The starting design is an antibody Fv that sits across helices and a connecting loop of a ComEA family DNA-binding protein from Actinomycetes, possibly a single domain of it.

Target sequence: RARPARPTTGPAAGAGGGAGGSRPGTVNINTANAAALDQLPGVGPVTAEKIIAWRTQHGKFTRVDQLREVDGIGAKSYERMKDSVTVG

Starting design: VH: EVQLVESGGVVVQPGGSLRLSCAASGFTLSDYTTSWVRQAPGKGLEWVSLIYPGGGITYYADSVKGRFTISRDNSKNSLYLQMSSLRAEDTALYYCASRRLYRERGYYYYKAVWGKGTTVTVSS VL: DIQMTQSPSSLSASVGDRVTITCQASQVIVDTLNWYQQKPGKAPKLLIYDADILQTGVPSRFSGSGSGTDFTFTISSLQPEDIATYYCQQLNDFPYTFGPGTKVDIK

A model of the two together, with the target as the first chain:
Amino acid sequence: RARPARPTTGPAAGAGGGAGGSRPGTVNINTANAAALDQLPGVGPVTAEKIIAWRTQHGKFTRVDQLREVDGIGAKSYERMKDSVTVG
Amino acid sequence: EVQLVESGGVVVQPGGSLRLSCAASGFTLSDYTTSWVRQAPGKGLEWVSLIYPGGGITYYADSVKGRFTISRDNSKNSLYLQMSSLRAEDTALYYCASRRLYRERGYYYYKAVWGKGTTVTVSS
Amino acid sequence: DIQMTQSPSSLSASVGDRVTITCQASQVIVDTLNWYQQKPGKAPKLLIYDADILQTGVPSRFSGSGSGTDFTFTISSLQPEDIATYYCQQLNDFPYTFGPGTKVDIK
């Protein structure tokens, strides 16, 4: 089940009042645990396990676009999360 | 020349047990997400079970949970469905289906392979 | 569980007609939806994956669109070989449910 996207990180928004920079942080998809992966847009507990299963089978992600190879991550889902992730 | 071949479908009595097999050739089954999908006579497609690449994660439809077990033997490049406590509503043609999306040289390749199915009939 | 419905359940059309089939999900899904063609006595064949991406080797008269809960499958110009039953399947959440199918016949 896809998570709702966050609406804003702008300095005027109430939810952003305590955050440091104006951009969301990135999640390292090679080192993040299931809970951290679950925070990505469109990633729930099942998809987080799929991401971990993929990197276990292949050793590691070498490119962010390999998330598309994870079962259940479609083109639009990937586009929503690609700027929130890194391979390290 | 990739292929999936199901076998093991027979007529069994209610309450019986049966193991279906699905042998892959032309590709490495453990790189693919592989499912059992069934189709009762004259009816639509019903997803039954799935096993992930690497084999650590399996899922089942509620209608078969606790009665069916999916497994894979990588040394034989084969998938299995162990069925127990069979009911009349389990009567169907059982398909094995594998899928994988991967990217190579800038292009995405979606591989989808289906077998011809094996028929299970649960009848007294 | 996400329930899938399809409309219509069956249709008859003439060669050359535009055919439209819809698939609706009981919960929001983004784009992990596949369309399959099944001819009598044959295994299903994947035509469209991720809602709108045409599988390699599938004729361009087939297309898909949609997101959220409403998805559409279109045959732009129906051919005699397109007589089949068409199924959608969501791959967003387990169980990976299929729609009930739409039977397409030629008048």

Every structure and binding effect described here is predicted by computation, not measured. Numbering runs sequentially along each chain; binder residues are marked VH or VL, and unmarked residues belong to the target.

Salt bridges join VH R99 to D71, VH R103 to D65, and VL D50 to R68, which also rests against VH L101 and VH Y108. VL Y96 hydrogen-bonds to K50 and D71, and VL D31 to the backbone of A75 and K76. This design is our first reference, and a candidate displaces it only by improving on it.

## Candidate 1

What is your best estimate: does VH Y102L/R103N strengthen, weaken or preserve binding?

Result: It weakens binding, by this prediction. In the reference, VH Y102 grazes E69, while VH R103 pairs with D65 despite the like charge of R63 nearby. The candidate cannot be placed reliably. Neutral asparagine cannot keep the salt bridge, a plausible cost, though the replacements are not separated.

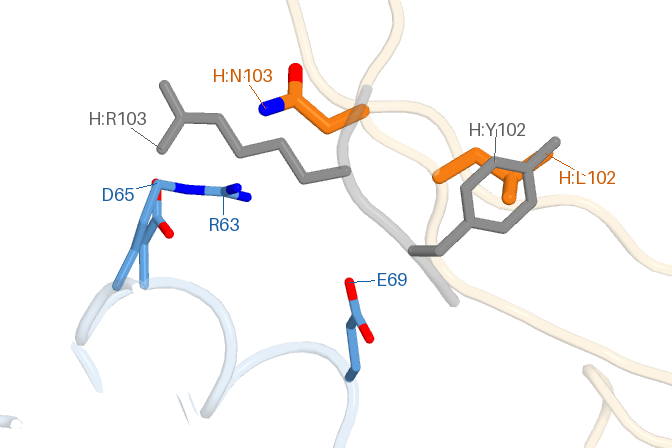
VH Y102L/R103N near target R63, D65 and E69, with old side chains gray, new ones orange and target residues blue. Only one of the repeated predictions is pictured each time, with dashes for its possible hydrogen bonds; some don't hold up in repeat predictions, and the text doesn't count them.

## Candidate 2

True or false: VH L101K with VL T32L would cost some binding.

Result: True, predicted binding is lost. VH L101 originally lies against R68, and VL T32 against G72. The new contacts are uncertain, but lysine may repel R68, and leucine may crowd the target's loop.

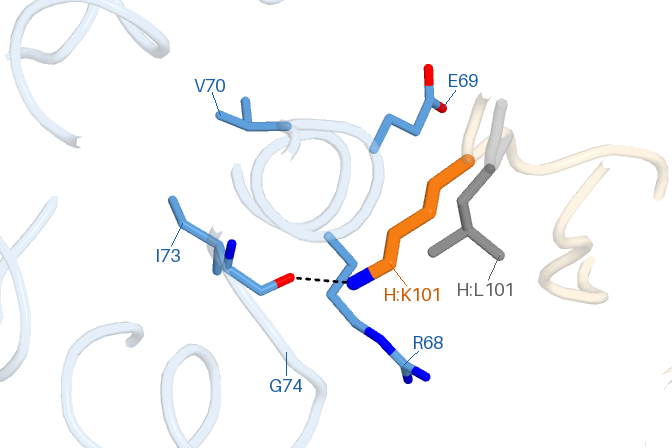
VH L101K beside target R68, E69 and V70.

## Candidate 3

After VH T33Y with VL V30I, does the Fv bind more or less avidly?

Result: More avidly, the prediction suggests, and both replacements enter the reference. Where VH T33 only brushes D71, tyrosine packs against it and hydrogen-bonds to the E69 backbone. VL V30 skims S77 and R80, whereas isoleucine meets G42.

The pose shifts too: VH Y52 moves from K50 to A53, and the VH G55 backbone bonds to Q57. Tyrosine's longer reach is an attractive explanation, but the gain belongs to the pair.

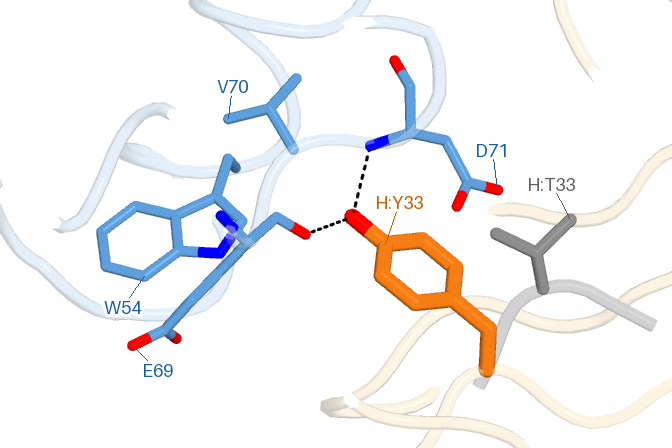
VH T33Y among target W54, E69, V70 and D71.

## Candidate 4

Would you estimate that VL T32Y/N92W strengthens, weakens or preserves binding?

Result: It weakens binding greatly, as computed. In the reference, VL T32 fits against G72 and I73, and the VL N92 backbone bonds to K50. No dependable pose emerges afterward; perhaps two large rings need more room than this surface offers.

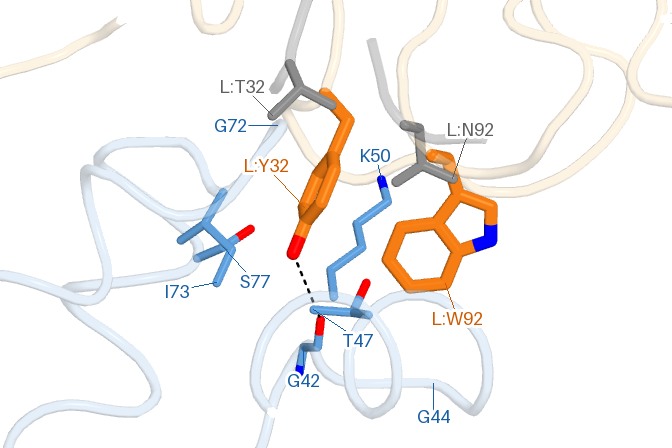
VL T32Y/N92W near target K50, G72 and I73.

## Candidate 5

True or false: VH Y108W would cost the Fv some of its binding.

Result: False; it gains predicted binding and becomes the reference. Tyrosine contacts R68, while tryptophan covers both R68 and D65. A backbone hydrogen bond also appears between VL L91 and G72. This replacement stands alone and earns the credit, probably because a broader ring buries more of the helix surface.

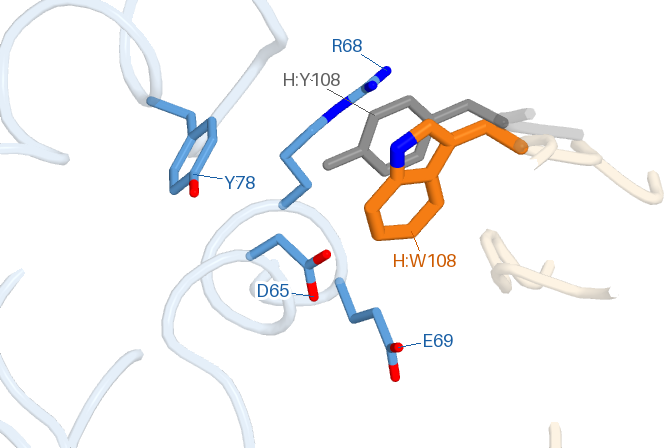
VH Y108W with target D65, R68, E69 and Y78.

## Candidate 6

After VH S30T, is the target bound more or less avidly?

Result: Apparently neither; computed binding looks about the same, so the reference stays. Serine has no steady contact, and threonine only grazes Q57. The contacts of VH I57 with Q57 and VL L91 with G72 disappear without evident cost.

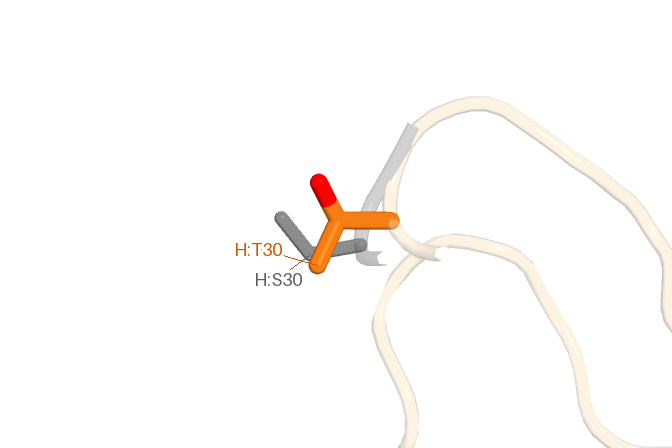
VH S30T, with no target residue close enough to draw.

## Candidate 7

What is your estimate for VH Y33Q/L101P: stronger, weaker or preserved binding?

Result: Much weaker, by this prediction. The replacements remove the ring that engages E69 and D71 and the leucine that meets R68. Proline may also distort CDR-H3, although without a trustworthy pose that remains conjecture.

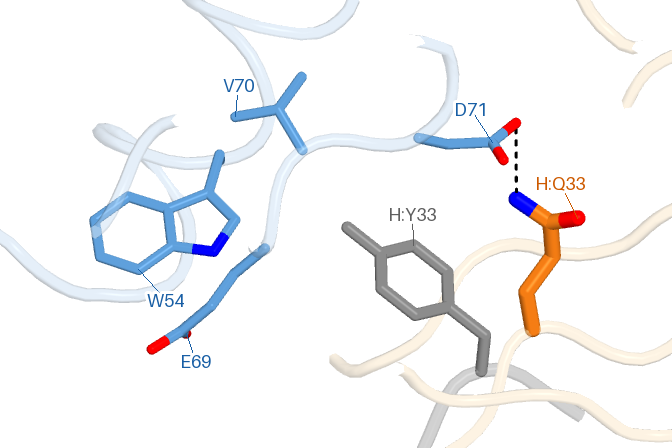
VH Y33Q near target W54, E69, V70 and D71.

## Candidate 8

True or false: VL Y49F/Y96F would give up some binding.

Result: True, and the predicted loss is large. Framework residue VL Y49 has no stable target contact, whereas VL Y96 hydrogen-bonds to K50 and D71. The candidate's placement is unresolved, but phenylalanine lacks the hydroxyl for those bonds, making VL Y96F the likelier cause.

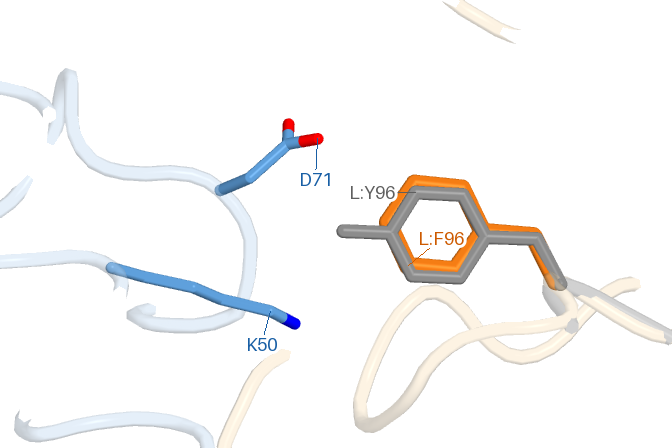
VL Y96F, laid onto the earlier design's pose, with target K50 and D71.

## Candidate 9

With VH Y33F and VL D31Y, does the Fv bind more or less avidly?

Result: Far less avidly, as modelled. In the reference, VH Y33 bonds to the E69 backbone, and VL D31 to S77 and the backbone of A75 and K76. Aspartate suits the start of a helix, where backbone amides need acceptors. No reliable new pose is found, and either replacement could break these polar links.

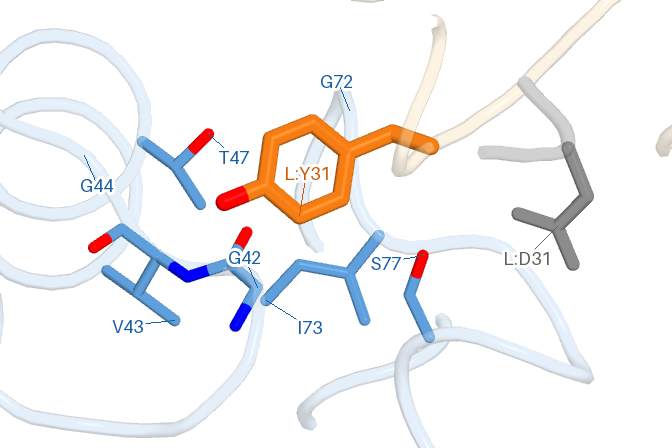
VL D31Y, laid onto the earlier design's pose, near target G42, G72, I73 and S77.

## Candidate 10

Do you expect VL N92G to strengthen, weaken or preserve binding?

Result: It roughly preserves predicted binding, and the reference stands. The backbone bond to K50 fades to a light touch, while VH Y33 switches its hydrogen bond from the backbone of E69 to that of D71. The asparagine side chain seems dispensable.

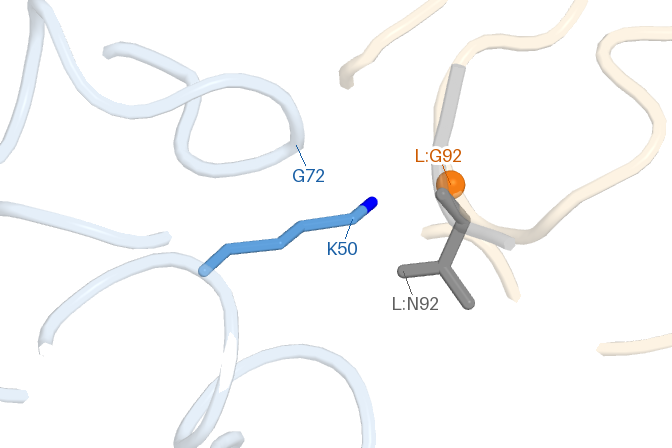
VL N92G beside target K50 and G72.

## Candidate 11

True or false: VH Y52D/I57L would sacrifice some binding.

Result: False; modelled binding grows, and both replacements are carried forward. The old residues each contact A53 and Q57. Now VH D52 scarcely reaches A53, while VH L57 spreads over E49, K50 and A53.

As the pose shifts, VH Y59 meets V46, the VH S30 backbone bonds to Q57, and VH Y33 trades the E69 backbone for that of D71. A smaller neighbour may let leucine settle along the helix, but neither replacement is tested alone.

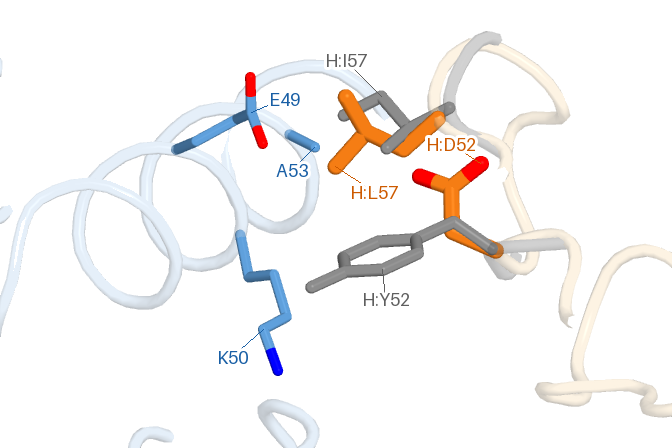
VH Y52D/I57L with target E49, K50 and A53, the old binder laid onto the new pose.

## Candidate 12

After VL Y96L, does the Fv hold the target more or less avidly?

Result: Less avidly, the computation suggests. Tyrosine bonds to K50 and D71 and packs against the latter; leucine hardly reaches D71. VL I30 also loses a contact with K76. As candidate 8 hints, a hydroxyl held out on a ring seems to matter here.

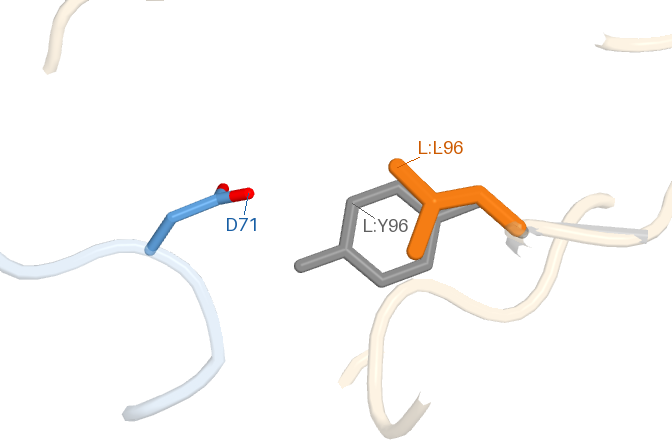
VL Y96L with target D71, the old binder laid onto the new pose.

## Candidate 13

Does VH L57H with VL T32I, in your estimate, strengthen, weaken or preserve binding?

Result: It weakens predicted binding sharply. Histidine keeps A53 but loses E49 and K50, and VH Y59 loses its hydrogen bond to E49. VL I32 adds I73 and G74 to threonine's G72 contact, while VL I30 leaves K76. Poorer helix packing, crowding at the loop, or both may be responsible.

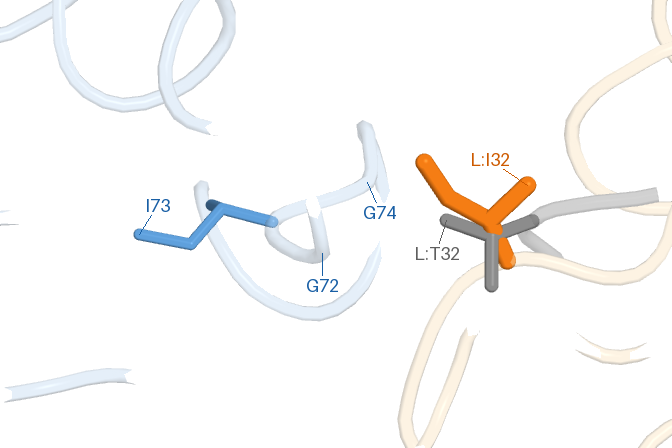
VL T32I beside target G72, I73 and G74.

## Candidate 14

True or false: VH Y33T/Y102L would cost some binding.

Result: True; computed binding falls steeply. Threonine still touches D71 but lacks tyrosine's bond to its backbone, and VL Y96 stops packing against D71. VH L102 gives up a faint contact with E69. Taken with candidate 3, this points toward VH Y33, without isolating it.

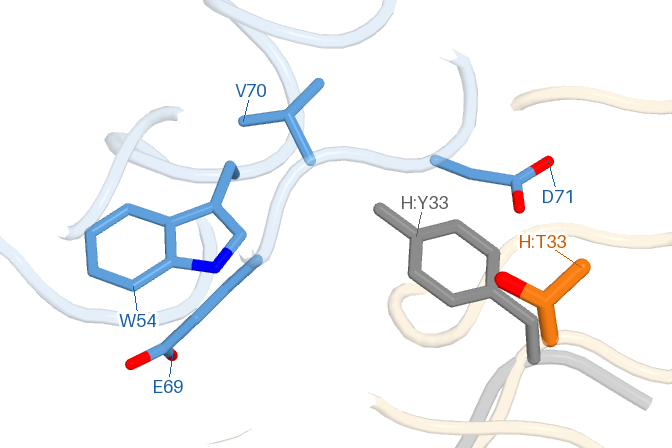
VH Y33T among target W54, E69, V70 and D71.

## Candidate 15

After VH L57M/L101R, does the Fv bind more or less avidly?

Result: Less avidly, by this prediction. Methionine retains E49 but loses K50 and A53, and in the shifted pose VH Y59 leaves V46 and E49. VH R101 still lies against R68, now bringing like charges together. Either change could explain the decline.

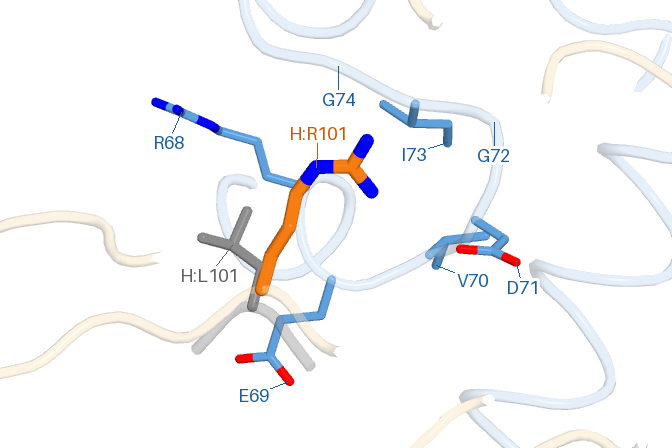
VH L101R near target R68, E69 and D71.

## What the target wants

The best design is candidate 11, which carries VH T33Y/Y52D/I57L/Y108W and VL V30I. It is predicted to bind far better than the start, with a confidently modelled interface.

Final design: VH: EVQLVESGGVVVQPGGSLRLSCAASGFTLSDYYTSWVRQAPGKGLEWVSLIDPGGGLTYYADSVKGRFTISRDNSKNSLYLQMSSLRAEDTALYYCASRRLYRERGYWYYKAVWGKGTTVTVSS VL: DIQMTQSPSSLSASVGDRVTITCQASQVIIDTLNWYQQKPGKAPKLLIYDADILQTGVPSRFSGSGSGTDFTFTISSLQPEDIATYYCQQLNDFPYTFGPGTKVDIK

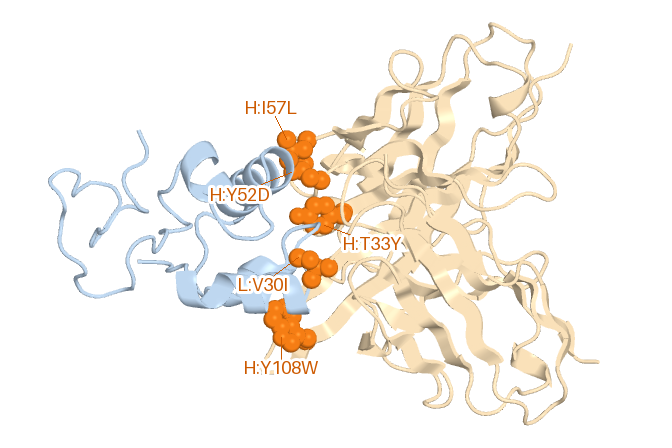
The final complex, with the target pale blue, the binder pale orange and side chains that differ from the start as orange spheres.

The predictions favor polar partners around D71: arginine at VH 99 for the salt bridge, and tyrosines at VH 33 and VL 96 for hydrogen bonds and packing. Along D65 and R68, they favor tryptophan at VH 108, leucine at VH 101 and arginine at VH 103. The helix from V46 to A53 is best matched by VH L57 and VH Y59, with aspartate at VH 52. Near K76, acidic side chains fit, with VL D31 engaging the backbone and VL D52 the charge.

The predictions discourage removing the tyrosine hydroxyls near D71, enlarging VL T32, putting a positive charge or proline at VH 101, and swapping VH L57 for histidine or methionine. Most of these warnings rest on paired replacements; the cleanest evidence supports tryptophan over tyrosine at VH 108 and tyrosine over leucine at VL 96.